The target is a DUF2269 family protein from Alphaproteobacteria, or possibly one domain of it. Its binding site is mostly helical, with a long hydrophobic surface and an arginine-rich region at one end.

Target sequence: MVYHFWYILIHVGLGLVGYNIFLFTNTGGIYAALASAVVQAYAMWEIHKLAWPRFQEAQAKAASFNEAEQMKKDYRSRLVRQWIFRTCIYALLTLIAAMAARGGYGA

The starting design is a 70-residue minibinder: SKEEKEKKKKDELAFVDKAVALLRQIVVAYFDDDDNNIPEDEKEEEKQDYLKMLEVAKEFIKAIVNAKFA

Structure prediction before any mutation:
């Protein structure tokens, strides 16, 4: 949802720039995963900023301390799952871009 | 040779198509899974956002491949 267009540019660009550096180390998968995890951590911070006031409002209506604690756990779990999924998709996209650039052929 | 260059270009474009098709399948499987804790009213919108993103990214990567062999 949030800012997919900019993250496409960032991750395809990461693949293109990483082409020469990461082919020699045979660590392209690790590079893509780490870079995407960092970039997507920033994306999750932006998502958290948008969602936090709404979450606080809902939590204030909780009937008990136990309900409020469960809502906090659910909120955190949802952010973590989103972060993992976004990282996976964008890391794989970065790898596809790098492999396409690597096709590297002079005439 | 011109023939060798065209074959490599065709192979790379096919790889991009297949790789992105796999990513589309992963997105569909994730959002169709009932255990994902995503509200049903948001699920379809987010799913389509990812699928649209993957299509845009595919065309961008293919454009890079085409430019590389121009």
């Amino acid at each position: 949802m949030v800012y997919h267009f900019w993250y496409i540019l960032i991750h395809v660009g990461l693949g293109l720039v990483g082409y020469n550096i990461f082919l020699f180390t045979n660590t392209g998968g690790i590079y893509a995963a780490l870079a995407s995890a960092v970039v997507q951590a920033y994306a999750m911070w932006e998502i958290h900023k948008l969602a936090w006031p709404r979450f606080q409002e809902a939590q204030a209506k909780a009937a008990s301390f136990n309900e409020a604690e469960q809502m906090k756990k659910d909120y955190r779990s949802r952010l973590v799952r989103q972060w993992i999924f976004r990282t996976c998709i964008y890391a794989l996209l970065t790898l596809i871009a790098a492999m396409a650039a690597r096709g590297g052929y002079g005439a | 040779s011109k023939e060798e260059k065209e074959k490599k270009k065709k192979d790379e474009l096919a790889f991009v198509d297949k790789a992105v098709a796999l990513l589309r399948q992963i997105v569909v499987a994730y959002f169709d899974d009932d255990d994902n804790n995503i509200p049903e009213d948001e699920k379809e919108e987010e799913k389509q956002d990812y699928l649209k993103m993957l299509e845009v990214a595919k065309e961008f990567i293919k454009a890079i491949v085409n430019a590389k062999f121009a």

The binder's two helices, joined by a loop, set side chains such as L23, M53 and I61 against the target. All structures and effects here come from computation, not from experiment. Each mutant is compared with the parent sequence, meaning the best design so far.

If L23F+M53L goes ahead, the parent sequence is predicted to remain the far better binder. In the parent, L23 lies against target L92 and L93, and M53 against target H4, I8, Y90 and L93. The mutant cannot be placed reliably, so the side chains' shape may matter as well as their hydrophobicity.

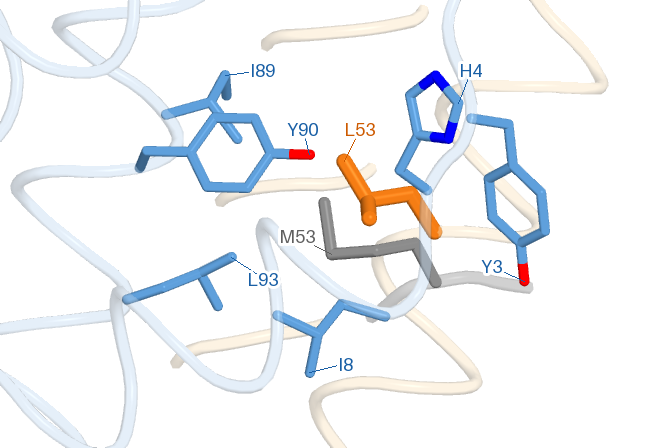
M53L near target H4, I8, Y90 and L93, with the old side chain gray, the new one orange and target residues blue. These views use one predicted model apiece and draw its polar contacts as dashes; the text counts only contacts that most of the models share.

For Y50E+N66K, the modelled interface binds better, and both mutations carry forward. On the binder's second helix, Y50 rested against target H4 and F85, whereas E50 forms a salt bridge with target R86 and a hydrogen bond to target Y90. That pairing is the likelier cause, since binder position 66 makes no steady contact before or after, but neither mutation is tested alone.

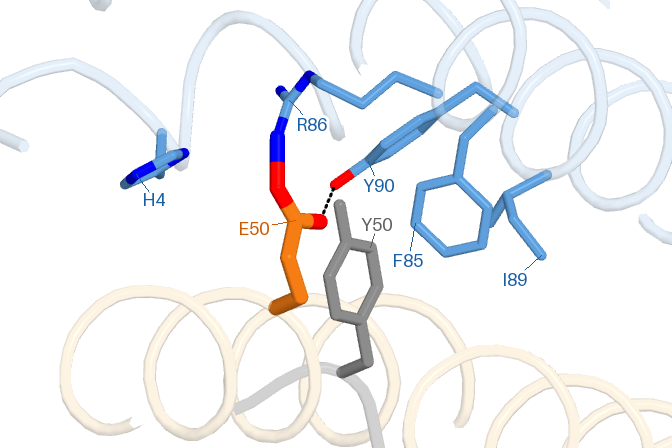
Y50E beside target H4, F85, R86 and Y90.

What K8H+Y30W does to predicted binding is reduce it sharply, so the parent stays. On the first helix, binder K8 had touched target Y105, and binder Y30 target F85. The larger tryptophan may not fit, though there is no dependable model of the complex to check.

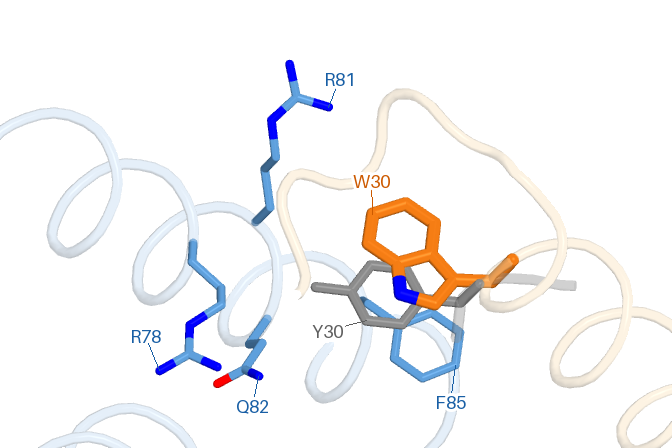
Y30W near target R78, R81, Q82 and F85.

The computed outcome of K8L+P39A is a large loss of binding, and the pair is dropped. Binder K8 had met target Y105, while P39 in the binder's loop only grazed target R78. The mutant's placement is uncertain, and these modest contacts do not explain so large a loss.

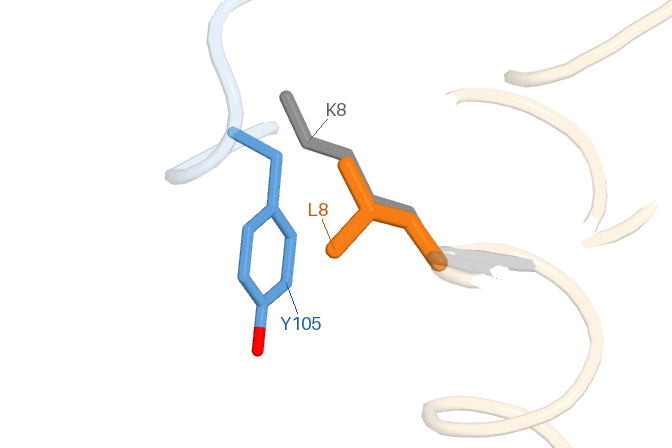
K8L near target Y105, with the mutant laid onto the parent's pose.

Here is the call for F15A+V27I: predicted binding is about flat, and the parent is kept. Binder position 15 loses its contact with target M99, while the larger I27 keeps target F85 and adds target I89. A hydrophobic loss and gain may be cancelling out.

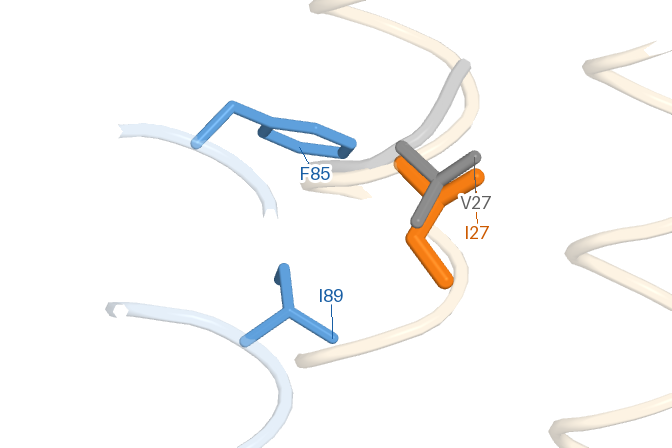
V27I beside target F85 and I89.

With I26M+N37P, the parent sequence is predicted to be outperformed, and this mutant replaces it. The binder's longer M26 reaches target L92 as well as I89. In the loop, N37 only skimmed the target, but P37 nestles against target I47, L79 and Q82, perhaps also stiffening the turn. The whole binder shifts, so the credit cannot be divided.

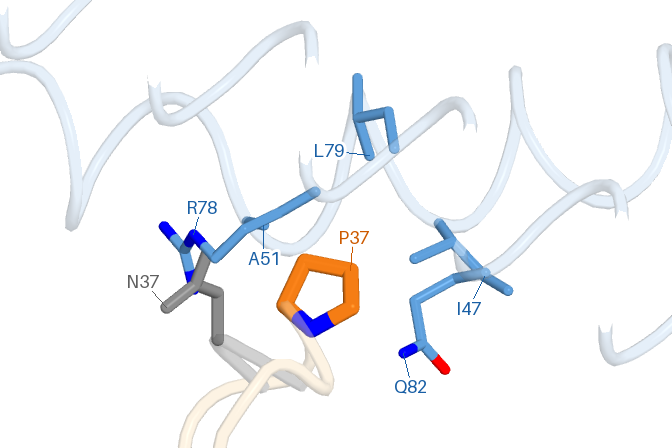
N37P near target I47, L79 and Q82, with the old binder laid onto the new pose.

For D41R+M53L, the interface is expected to bind far worse, so neither mutation stays. Binder D41 had a salt bridge with target R54, and arginine puts a like charge there instead, which probably repels. Binder L53 keeps target I8 but trades target H4 and F5 for H11 and Y90. M53L was part of an earlier large loss and may share the blame.

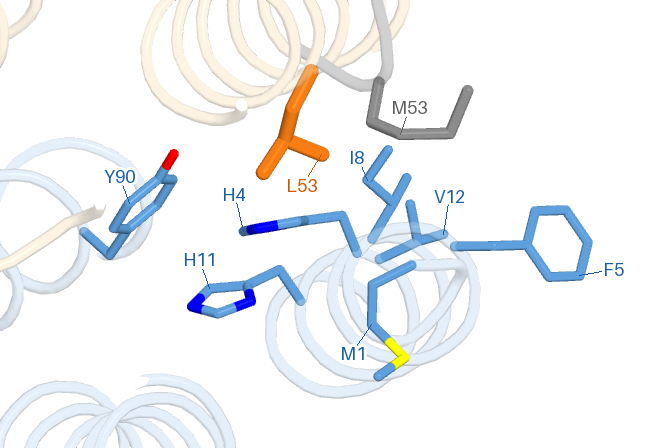
M53L among target H4, F5, I8, H11 and Y90.

What E12P+L54D does to modelled binding is cut it severely, leaving the parent in place. No reliable arrangement emerges, but chemistry offers suspects. Proline can disrupt the binder's first helix, and aspartate puts a charge where binder L54 met the hydrophobic target L93.

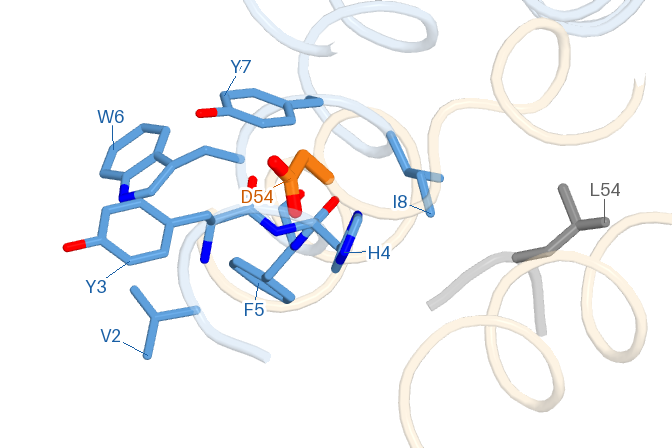
L54D with target V2 through I8, the mutant laid onto the parent's pose.

The predicted outcome of D41S+D49E is no real change in binding, and the parent stands. Binder S41 hydrogen-bonds to target R54 in place of a salt bridge, binder E42 also loses its bridge to that arginine, and position 49 loosens against target M1. A neutral polar partner for target R54 seems tolerable.

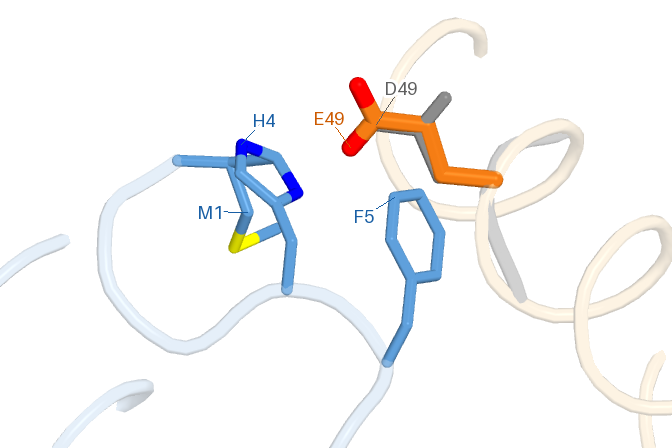
D49E near target M1, H4 and F5.

The call for Y30N+L54I is that predicted binding is up, making this the new parent. Binder Y30 leaned on target Q82, F85 and R86; the compact N30 stays against F85 and hydrogen-bonds to Q82, as binder D33 previously did. Binder I54 gives up target L93 and only brushes target Y90. A small amide may suit this partly polar spot, although either mutation could be responsible.

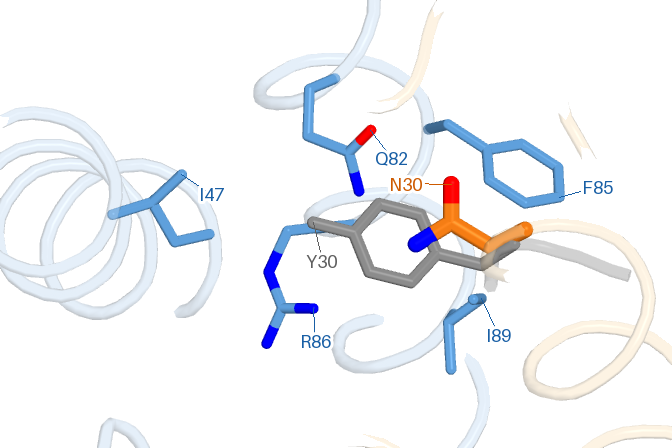
Y30N beside target Q82, F85 and R86.

If V20E+P37F goes ahead, the parent sequence is expected to be the better binder, so it stays. Binder E20 loses valine's faint contact with target I96. Binder F37 touches more of the target, including A51 and Y75, but its loop neighbors I38 and P39 lose target I47 and L50, respectively. The bulky ring may unseat the loop.

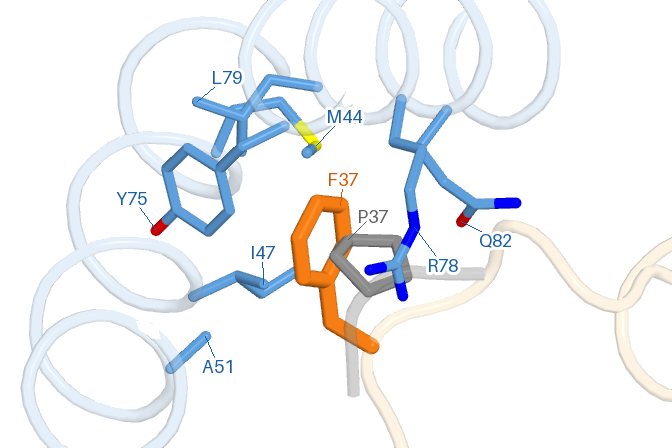
P37F among target I47, A51, Y75, L79 and Q82.

For E50L+I61L, the computed interface binds far worse, and the mutant is discarded. Binder L50 touches target H4 but cannot make glutamate's salt bridge to target R86 or its hydrogen bond to target Y90. Binder L61 keeps target A97 and loses I96. Both the polar and the hydrophobic losses plausibly count.

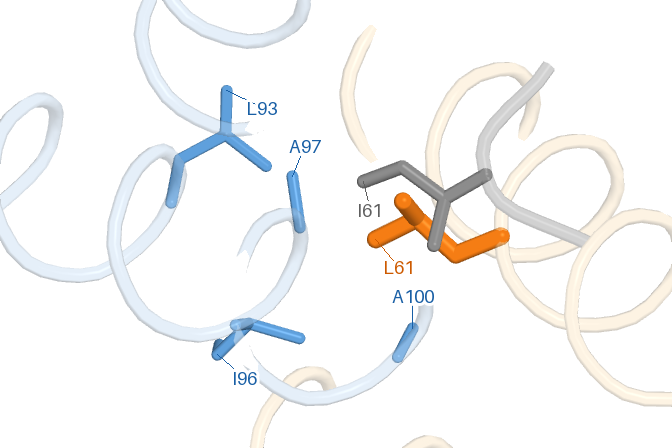
I61L near target L93, I96, A97 and A100.

What N36D+K68R does to predicted binding is reduce it greatly, so the parent holds. Binder D36 gains a salt bridge with target R78, and R68 keeps the hydrogen bond to the backbone of target A100 while adding target A101 and G103. However, binder P37 and I38 come away from target L79, Q82 and I47. The new bridge may come at the expense of the loop's fit.

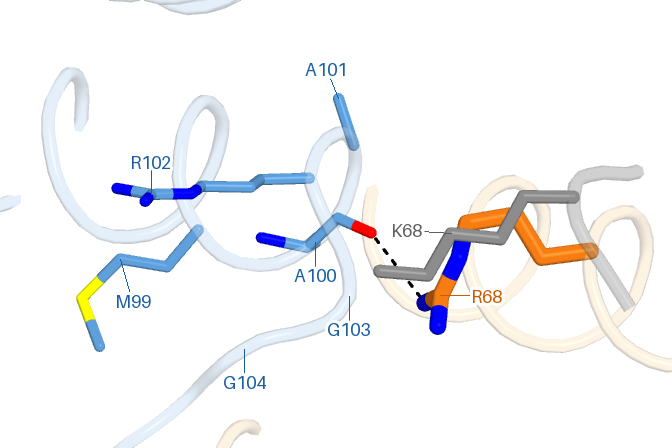
K68R beside target A100, A101 and G103.

The modelled outcome of K8Y+L23S is a loss of binding, and neither mutation is kept. Binder L23 sat among target I89, L92, L93 and I96, of which the small, polar serine reaches only L93. That seems the likelier cause, since binder position 8 had little contact to lose in this parent.

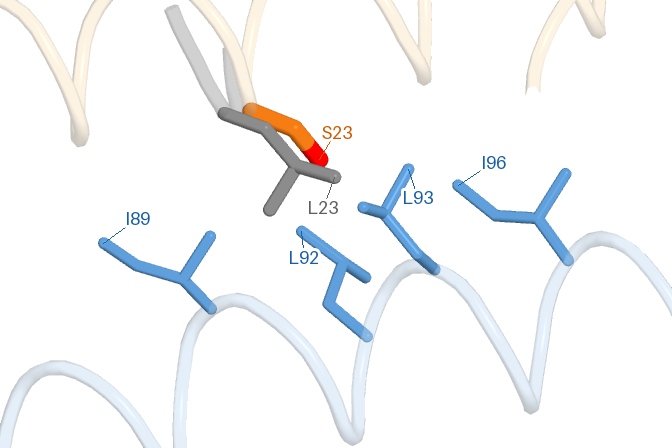
L23S facing target I89, L92, L93 and I96.

Here is the call for P37N+K68R: computed binding is far down, and the parent remains. Binder N37 leaves target L79 and Q82 for R54, and binder F15, L23 and M26 each lose some hydrophobic contact. Losing proline may unsettle the binder's position. Yet K68R, which again adds target A101 and G103, accompanies a large loss both times it appears.

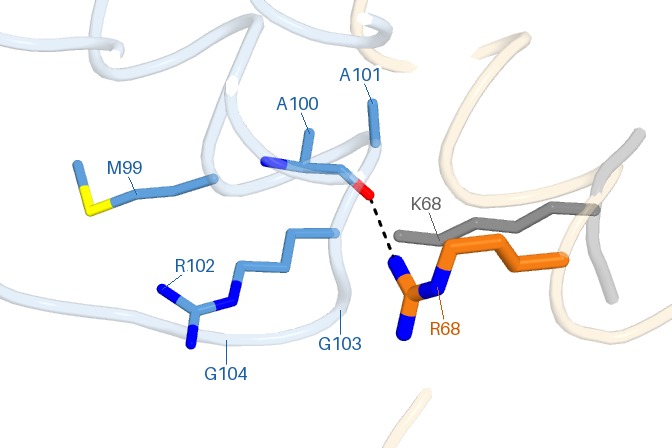
K68R with target M99 through G104.

With E12S+N36H, the parent sequence is predicted to be the better binder and is retained. Binder position 12 stays at the fringe, while H36 gains a hydrogen bond to target Q82. Elsewhere, binder K68 loses its bond to the backbone of target A100, but with other contacts gained, the cause is unclear.

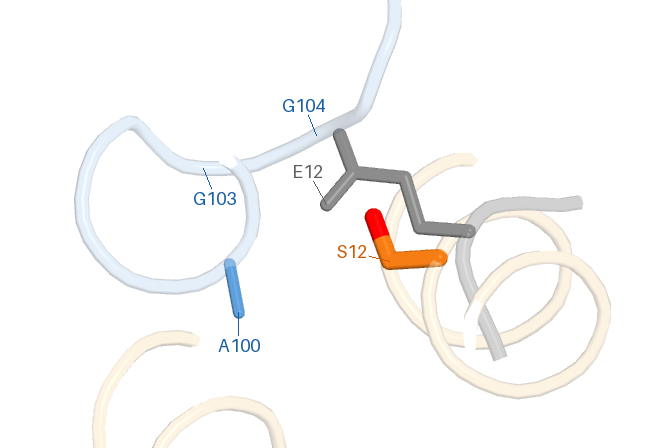
E12S near target A100, G103 and G104.

For N30A+E46R, the modelled interface binds worse, so the parent is unchanged. Binder A30 still touches target F85 but can bond to target Q82 only through the backbone. Binder R46 keeps target L50 and loses M1. Either the missing amide or the added positive charge near an arginine-rich surface could explain it.

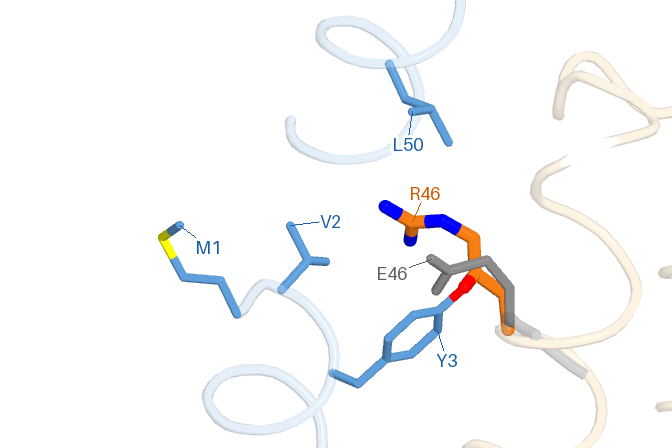
E46R near target M1, Y3 and L50.

The expected outcome of N36D+E50N is a large loss of binding, and the parent stays. Binder N50 touches target H4 but lacks the links to target R86 and Y90, suggesting that polarity alone cannot replace glutamate's charge and reach. Binder D36 merely grazes target R54 this time, and the loop loses contacts with target L79 and R81, so N36D is also suspect.

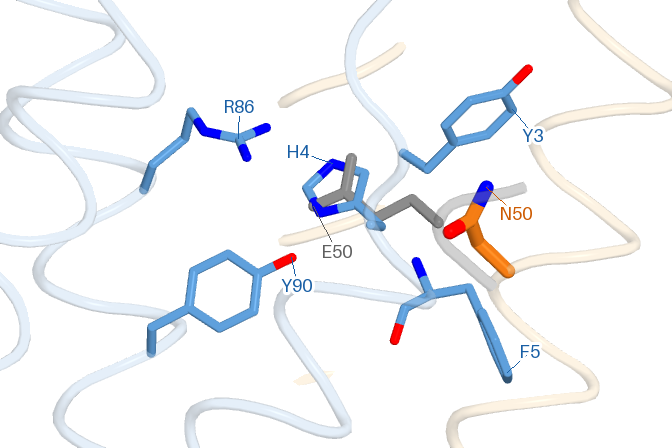
E50N beside target H4, R86 and Y90.

The best design overall carries I26M+Y30N+N37P+Y50E+L54I+N66K. It is predicted to bind far better than the starting design, with a confidently modelled interface.

Final sequence: SKEEKEKKKKDELAFVDKAVALLRQMVVANFDDDDNPIPEDEKEEEKQDELKMIEVAKEFIKAIVKAKFA

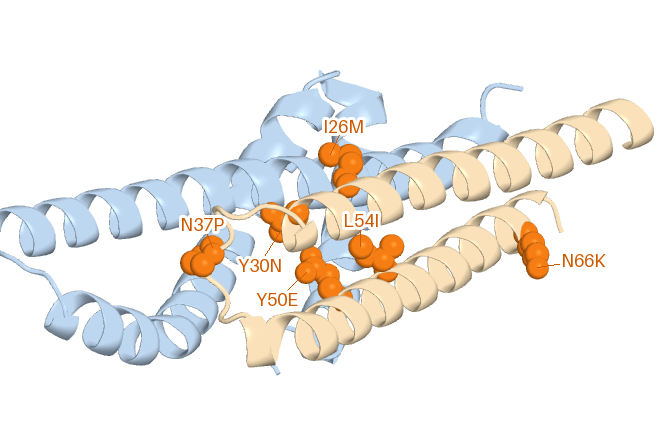
The final complex, with the target pale blue, the binder pale orange and side chains that differ from the start as orange spheres.

The predictions favor a binder that covers the target's hydrophobic surface with both helices. Binder L23, M26, V27, A57 and I61 cover the stretch from target F85 to A97, while binder M53, V56, F60 and I64 line the stretch from target Y7 to L16. Shape appears to matter: leucine at 23, methionine at 53 and isoleucine at 61 fare better than the alternatives tried, though every mutation came with a partner.

At the polar end, the models favor glutamate at binder position 50 for target R86 and Y90, a small amide at 30 for target Q82, and an acidic or small polar residue at 41 for target R54. The binder's loop does best with proline at 37, seated against target L79 and Q82. At the opposite end, lysine is preferred at binder position 68, where it bonds to the backbone of target A100.

The predictions argue against positive charge at binder positions 41 and 46, proline within the first helix, and polar residues facing the hydrophobic surface. They also disfavor loop changes that gain a new contact while pulling neighboring residues off the target.